# Substitutions in a helical minibinder against a Seriola interleukin

The starting design was a 68-residue helical minibinder that lay with its first two helices against an interleukin from Seriola.

Target sequence: MEKFIWVAFWTVTLFTCLQANPIPIKESSIDLILNEVSCPSNSTFYTPPITTVGCIAAALECVMEELKGTAQEECEDPNARIEETVEFLEIQIQKLNITHASTNRSECDCETWSETPLSEFLKGTKFLLESYNLRNA

Starting design: SERVFRMLRMEAHRFVNHGDDPENRERIERQLRFLARRYAKENGLDAAEVFEVIEPLFERILAAVRAA

Predicted starting complex, target first:
């Protein structure tokens, strides 16, 4: 009885931990930033490579800091879309840290990433999110 | 403070990558002041006082990045 209950409990817990929780990319406002935000041509952003899918929470923290720092300081954002994406990322990072996403990887040292203009940064971030969803579906 | 240190390290690497010229120095000062205002707001501190701490810390981090 106790062994069966523990096995059942462990099985449900493991299944829940393995269940994909897709990041709702359509709610991210990333496409709105792409369409509505303009930055100086020399503004650059550390852009997450696809290899950071294994440490996505840490990668998204860096993305969020780039948005809160460089993007908000240097870019024109008349409809406050950057704030929407920051709020979205805060929620997703919190969820990822709760649901066992790995967050302590040295390969997510953001200062080692390539720097790109805003458009490539946003498309790279979106591609990372899509890749995460596909691998954890 | 760990988050602030990470952000300063990111900015130091960016400064090295872009090179030491007047435009880049103006950009980095604006970024450090923006960081100082955010940190001061989050912690109930004076932004000018936070900047006085952050700026020399950034210079030490920058020296370490250049030495590597």

All structures and binding outcomes described here were computed, not measured.

The target surface was rich in glutamate. Along binder helix 1, R3, R6 and R9 formed salt bridges with target E65, E61 and E111, respectively, while M10 rested on target Y46, E66 and C110. Binder R14 paired with target E66 and E115 and hydrogen-bonded to the target loop at T44 and Y46. From helix 2, R27 and Q31 reached target E74, F34 covered target G69, Q72 and E73, and R38 paired with target E65.

Each round altered the working design, meaning the best one so far, which at first was this starting sequence.

## Round 1: R9→E and R14→G

Against the target, this variant was predicted to perform worse than the working design. It could not be placed reliably, so its contacts were unknown. The substitutions reversed the charge facing target E111 and removed the side chain bridging target E66 and E115, and either could have been costly.

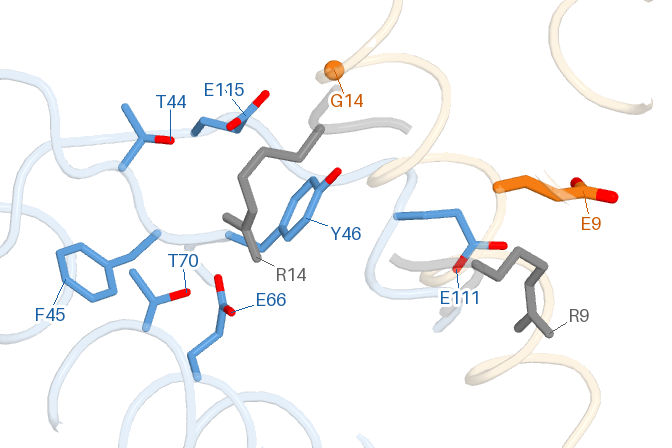
R14→G and R9→E laid onto the earlier pose near target Y46, E66, E111 and E115, with old side chains gray, new ones orange and target residues blue. Here and below, any dashes link polar atoms that lie close in one sampled model; the text goes by what most predictions agree on, which may be fewer bonds.

## Round 2: H13→E and E23→L

With H13→E and E23→L, the modeled complex seemed more loosely bound, and its arrangement was uncertain. Binder H13 had leaned on target E111, where a glutamate would plausibly be repelled. Binder E23 had only grazed target N42, but its share of the result could not be separated.

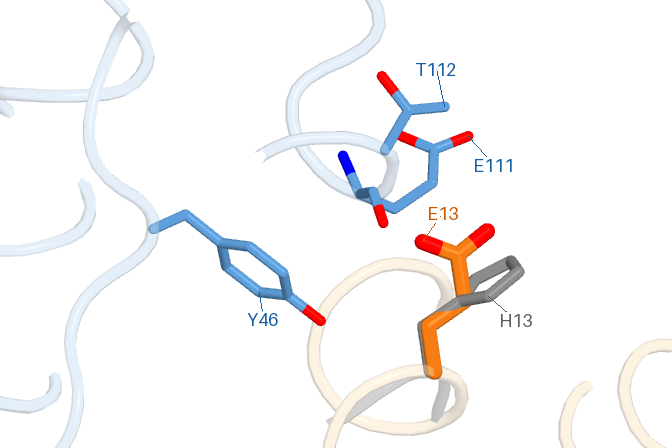
H13→E laid onto the earlier pose, beside target Y46, E111 and T112.

## Round 3: R14→G and R27→A

When R14→G and R27→A were modeled, the complex was destabilized, with no dependable placement. Besides the loss of the R14 side chain, alanine could not replace the salt bridge from binder R27 to target E74 or its hydrogen bond to the backbone of target N42.

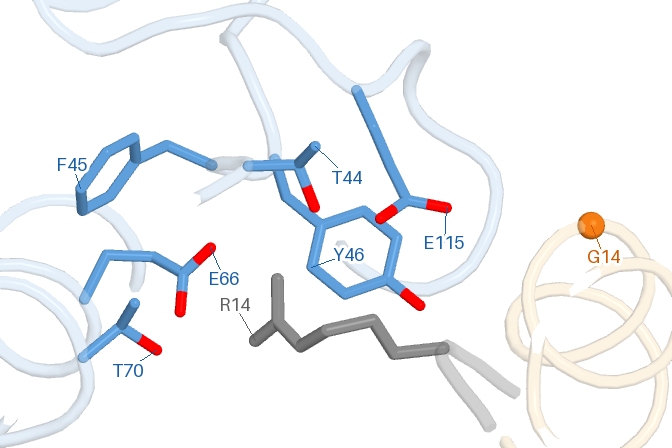
R14→G superimposed on the earlier pose, among target T44, Y46, E66 and E115.

## Round 4: R3→E and M7→E

The predicted outcome of R3→E and M7→E was a loss of binding. Both original residues had touched target E65, with R3 forming a salt bridge. No clear binding mode emerged, but two new carboxylates beside that glutamate probably brought repulsion.

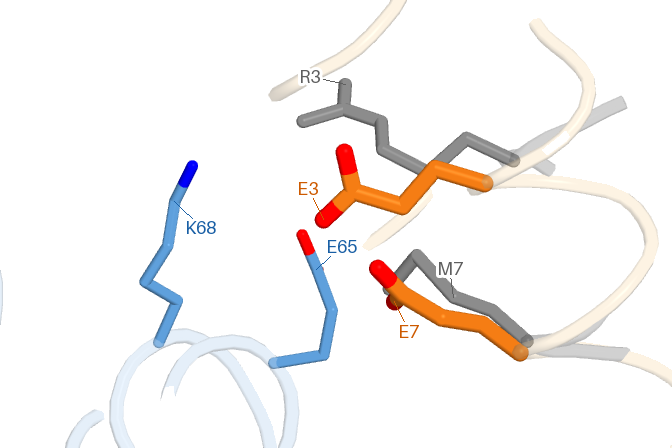
R3→E and M7→E laid onto the earlier pose, near target E65 and K68.

## Round 5: R3→K, R6→Y, R30→A and R38→N

This variant was computed to perform worse than the working design, and its position on the target was unresolved. Lysine kept the charge at binder position 3, but the other substitutions removed positive charges near target E61, E73 and E65. Weaker attraction was a reasonable explanation, though no single change could be blamed.

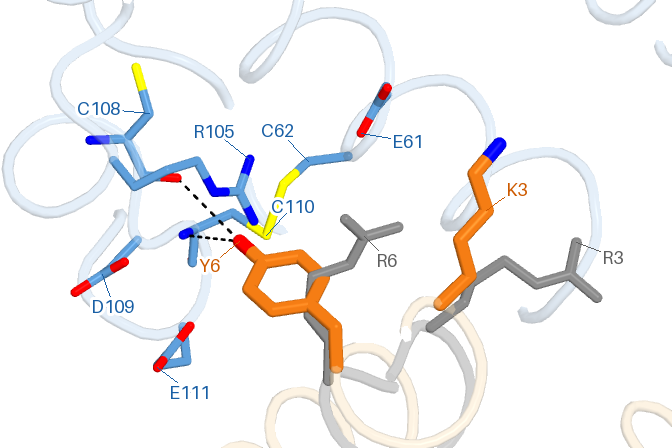
R6→Y and R3→K, shown with target E61, C62, C110 and E111.

## Round 6: R14→N

With R14→N alone, the predicted complex seemed more loosely bound and had no trustworthy geometry. Asparagine can form hydrogen bonds, but it is short and neutral. This suggested that binder position 14 needed reach, positive charge or both to engage target E66 and E115.

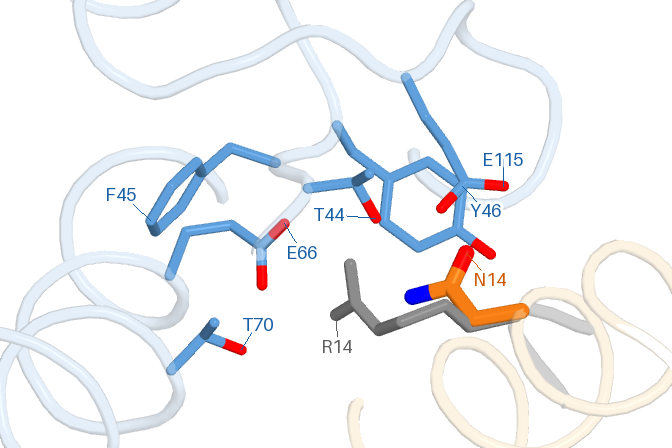
R14→N overlaid on the earlier pose, with target T44, Y46, E66 and E115.

## Round 7: E11→Y and Q31→L

When E11→Y and Q31→L were modeled, the complex was stabilized, and both entered the working design. Binder E11 had sat near the like charge of target E66, whereas the neutral tyrosine just brushed target G69 and T70. Position 31 traded a hydrogen bond to target E74 for packing against target T70, E73 and E74. Binder R14 also gained packing against target E115.

Relief of repulsion, better packing or both may have helped. Even an acidic surface can accommodate leucine, because glutamate has a nonpolar stem beneath its charged tip.

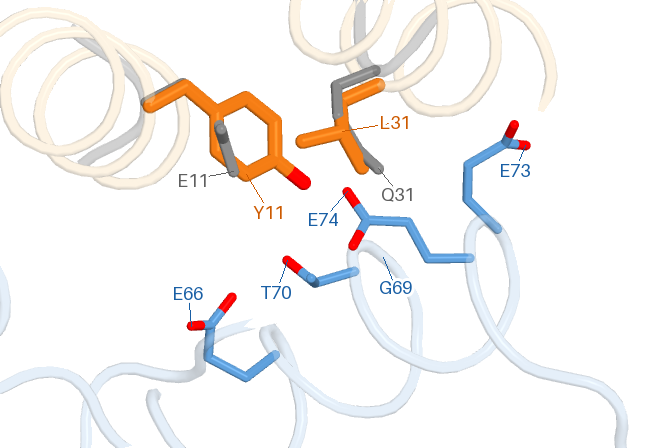
Q31→L and E11→Y beside target E66, G69, T70, E73 and E74.

## Round 8: R38→Q and K41→E

The computed outcome of R38→Q and K41→E was a gain in binding, and both were kept. Binder R38 had paired with target E65 but also pressed against the positive target K68. Glutamine gave up the salt bridge and packing while retaining a hydrogen bond to that lysine's backbone. Position 41 made no lasting contact before or after. Less repulsion from target K68 was a plausible cause, though the two substitutions were not tested apart.

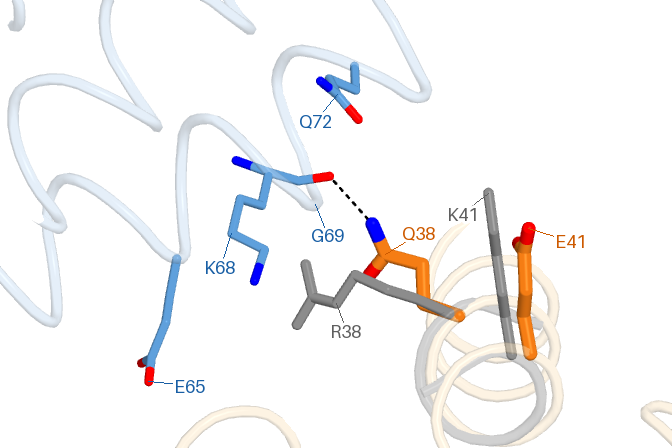
R38→Q and K41→E, shown with target E65, K68, G69 and Q72.

## Round 9: N17→Q

Against the target, the N17→Q variant was predicted to outperform the working design, and it took its place. Asparagine had by then only skimmed target Y46 and E115. Glutamine, one methylene longer, hydrogen-bonded to target Y46 and the backbone of target E111, so the extra reach probably mattered.

Elsewhere, binder R3 gained a salt bridge to target E90, and binder R6 and Q38 settled against target E65 and K68, respectively. Binder M10 lost its backbone hydrogen bond to target Y46 and its packing against target C110.

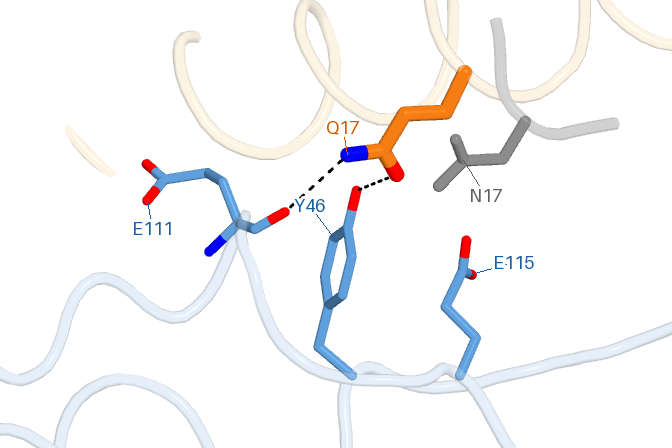
N17→Q beside target Y46, E111 and E115.

## Round 10: M7→K, Q17→N, R30→D and R37→H

With these four substitutions, the modeled complex seemed far more loosely bound, and none was kept. Binder K7 added a salt bridge to target E65, but N17 surrendered the glutamine's hydrogen bonds, D30 put a negative charge near target E73, and H37 lost a faint contact with that same glutamate.

Salt bridges from binder R3 to target E90 and binder E42 to target K68 also disappeared, although M10 recovered its earlier contacts. The reversal at position 17 and the repulsion at position 30 were likely contributors.

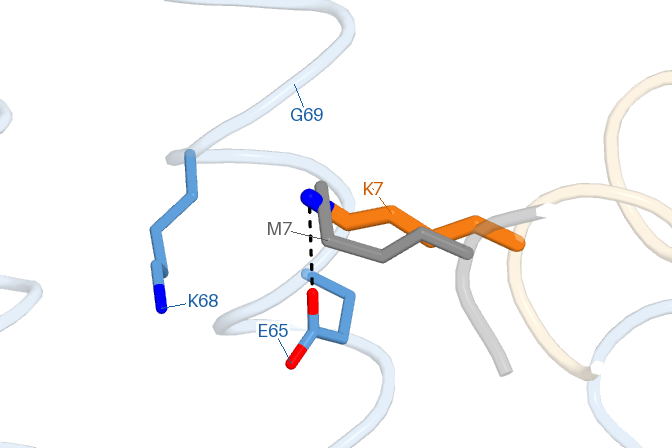
M7→K near target E65, K68 and G69.

## Round 11: M7→R, R14→K, F34→L and R66→K

When this set was modeled, the complex was greatly stabilized, and all four substitutions were carried forward. Position 7 exchanged packing for a salt bridge with target E65, despite lying near target K68. Binder K14 preserved the contacts with target Y46, E66 and E115, and hydrogen-bonded to the backbone of target T44 in place of target T70. Binder L34 still covered target G69 and E73 but no longer Q72, while position 66, in helix 3, stayed out of steady contact.

Packing shifted too: binder R6 and M10 gained target C110, and M10 replaced R3 and R6 against target E65. Binder R3 also ceased to crowd target K68. The added charge and altered fit may both have helped, but no substitution could be credited alone.

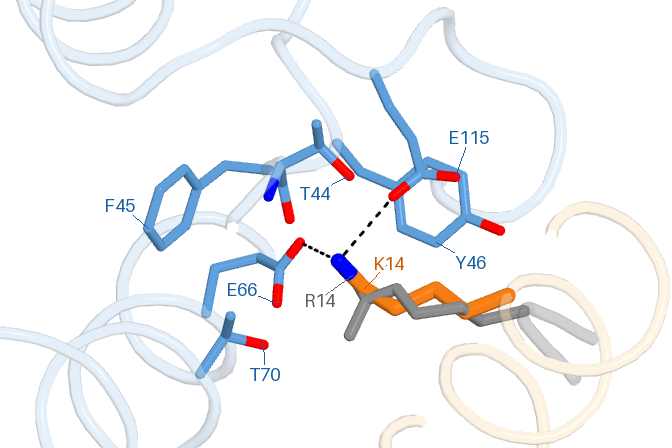
R14→K among target T44, Y46, E66, T70 and E115.

## Round 12: K14→Y

The predicted outcome of K14→Y was a large loss of binding, with no reliable docking. Lysine had laid a flexible chain against target Y46 and offered its charge to target E66 and E115. A bulky, neutral ring could not form those salt bridges, which probably explained the loss.

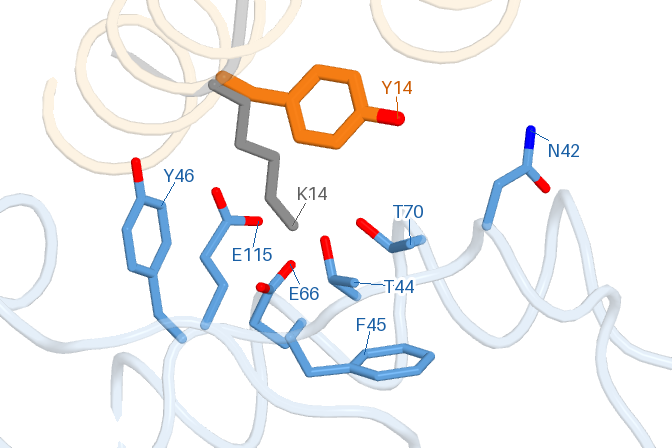
K14→Y laid onto the earlier pose, near target T44, Y46, E66 and E115.

## Round 13: R7→Q, R9→I, K14→R and E42→D

This variant was computed to perform far worse than the working design and could not be positioned with confidence. Binder positions 7 and 9 lost the charges that had paired with target E65 and E111, and D42 shortened the partner of target K68. Arginine had served at position 14 in earlier designs, so the lost charges were likelier suspects, though unproven.

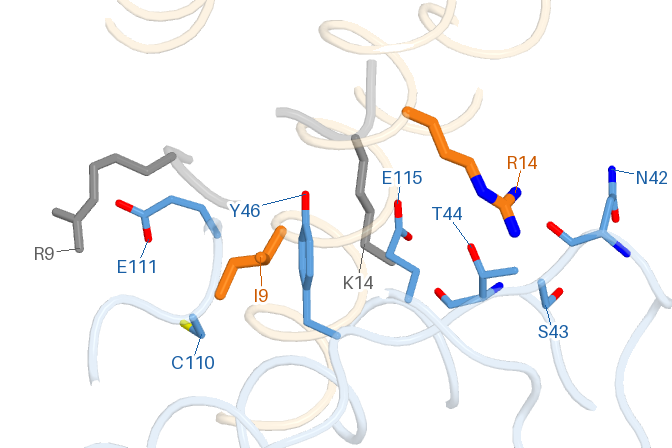
K14→R and R9→I superimposed on the earlier pose, with target T44, Y46, E111 and E115.

## Round 14: K14→L and L34→A

With K14→L and L34→A, the predicted complex seemed much more loosely bound, and its geometry was unclear. Leucine offered hydrocarbon at position 14 but no charge for target E66 and E115. Alanine presumably also covered less of target G69 and E73.

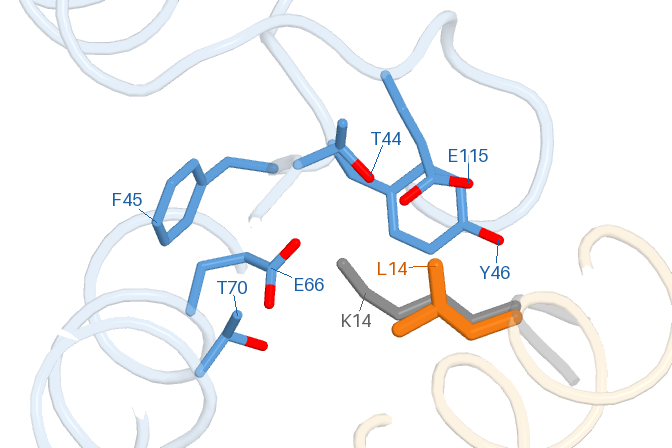
K14→L overlaid on the earlier pose, among target T44, Y46, E66 and E115.

## Round 15: R9→K and E55→A

When R9→K and E55→A were modeled, the complex was essentially unaffected, and the working design stayed as it was. Binder K9 maintained the salt bridge to target E111, suggesting that either basic residue sufficed. Position 55, in helix 3, had no persistent target contact in either form.

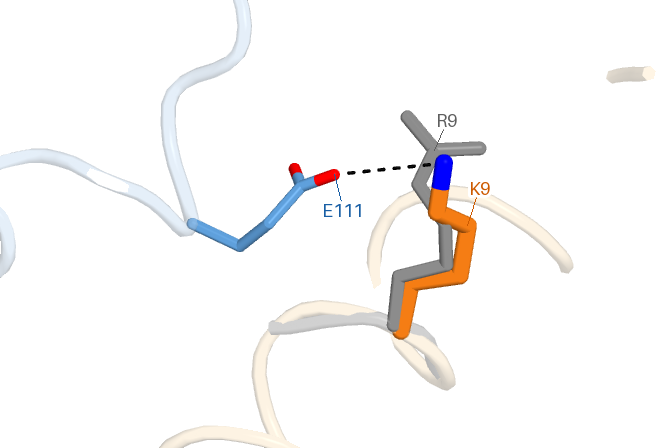
R9→K beside target E111.

## Round 16: R7→E

The computed outcome of R7→E was a large loss of binding, with no well-defined complex. Binder R7 had paired with target E65, so the charge reversal probably turned attraction into repulsion. The nearby target K68 apparently did not compensate.

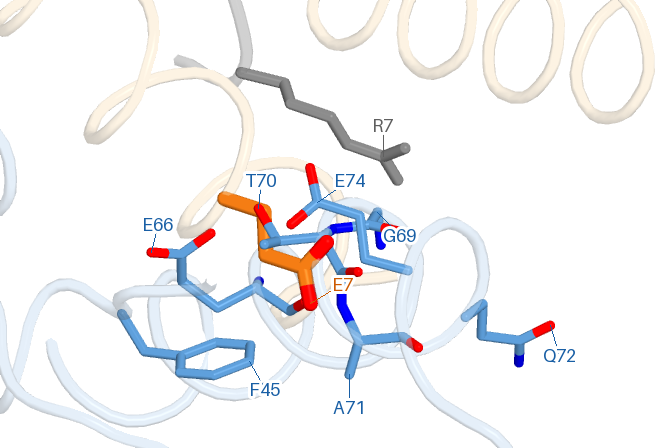
R7→E laid onto the earlier pose, shown with target E66, G69, T70 and E74.

## The resulting design

The best design came from round 11 and was predicted to bind far better than the start, with a confidently modeled interface. It carried M7→R, E11→Y, R14→K, N17→Q, Q31→L, F34→L, R38→Q, K41→E and R66→K.

Final sequence: SERVFRRLRMYAHKFVQHGDDPENRERIERLLRLLARQYAEENGLDAAEVFEVIEPLFERILAAVKAA

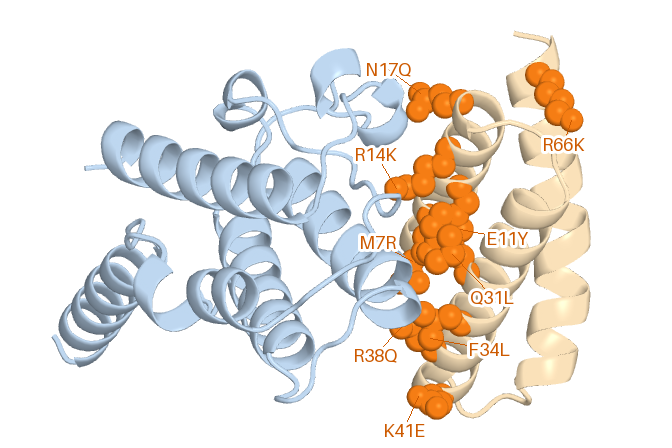
The whole final complex, with the target pale blue, the binder pale orange and side chains that differ from the start as orange spheres.

## What this target wants from a binder

The predictions favored long, positive side chains facing the target's glutamates. The clearest case was binder position 14, where lysine or arginine lay against target Y46 and bridged target E66 and E115. Around it, binder R3 paired with target E61 and E90, R7 with target E65, R9 or K9 with target E111, R27 with target E74, and R30 with target E73.

Between those charges, the favored design packed binder M10 against target Y46, E65, E66 and C110, R6 against target C62 and C110, H13 against target E111, and L31 and L34 around target E73. Glutamine was preferred to asparagine at position 17, although its hydrogen bonds were not among the final contacts. Near target K68 the charge preference changed, and neutral Q38 and acidic E42 suited that part of the binder.

The predictions argued against neutral residues at position 14, an acid at position 7 and, on the evidence of combined substitutions, placing acids beside target glutamates or removing several basic side chains at once.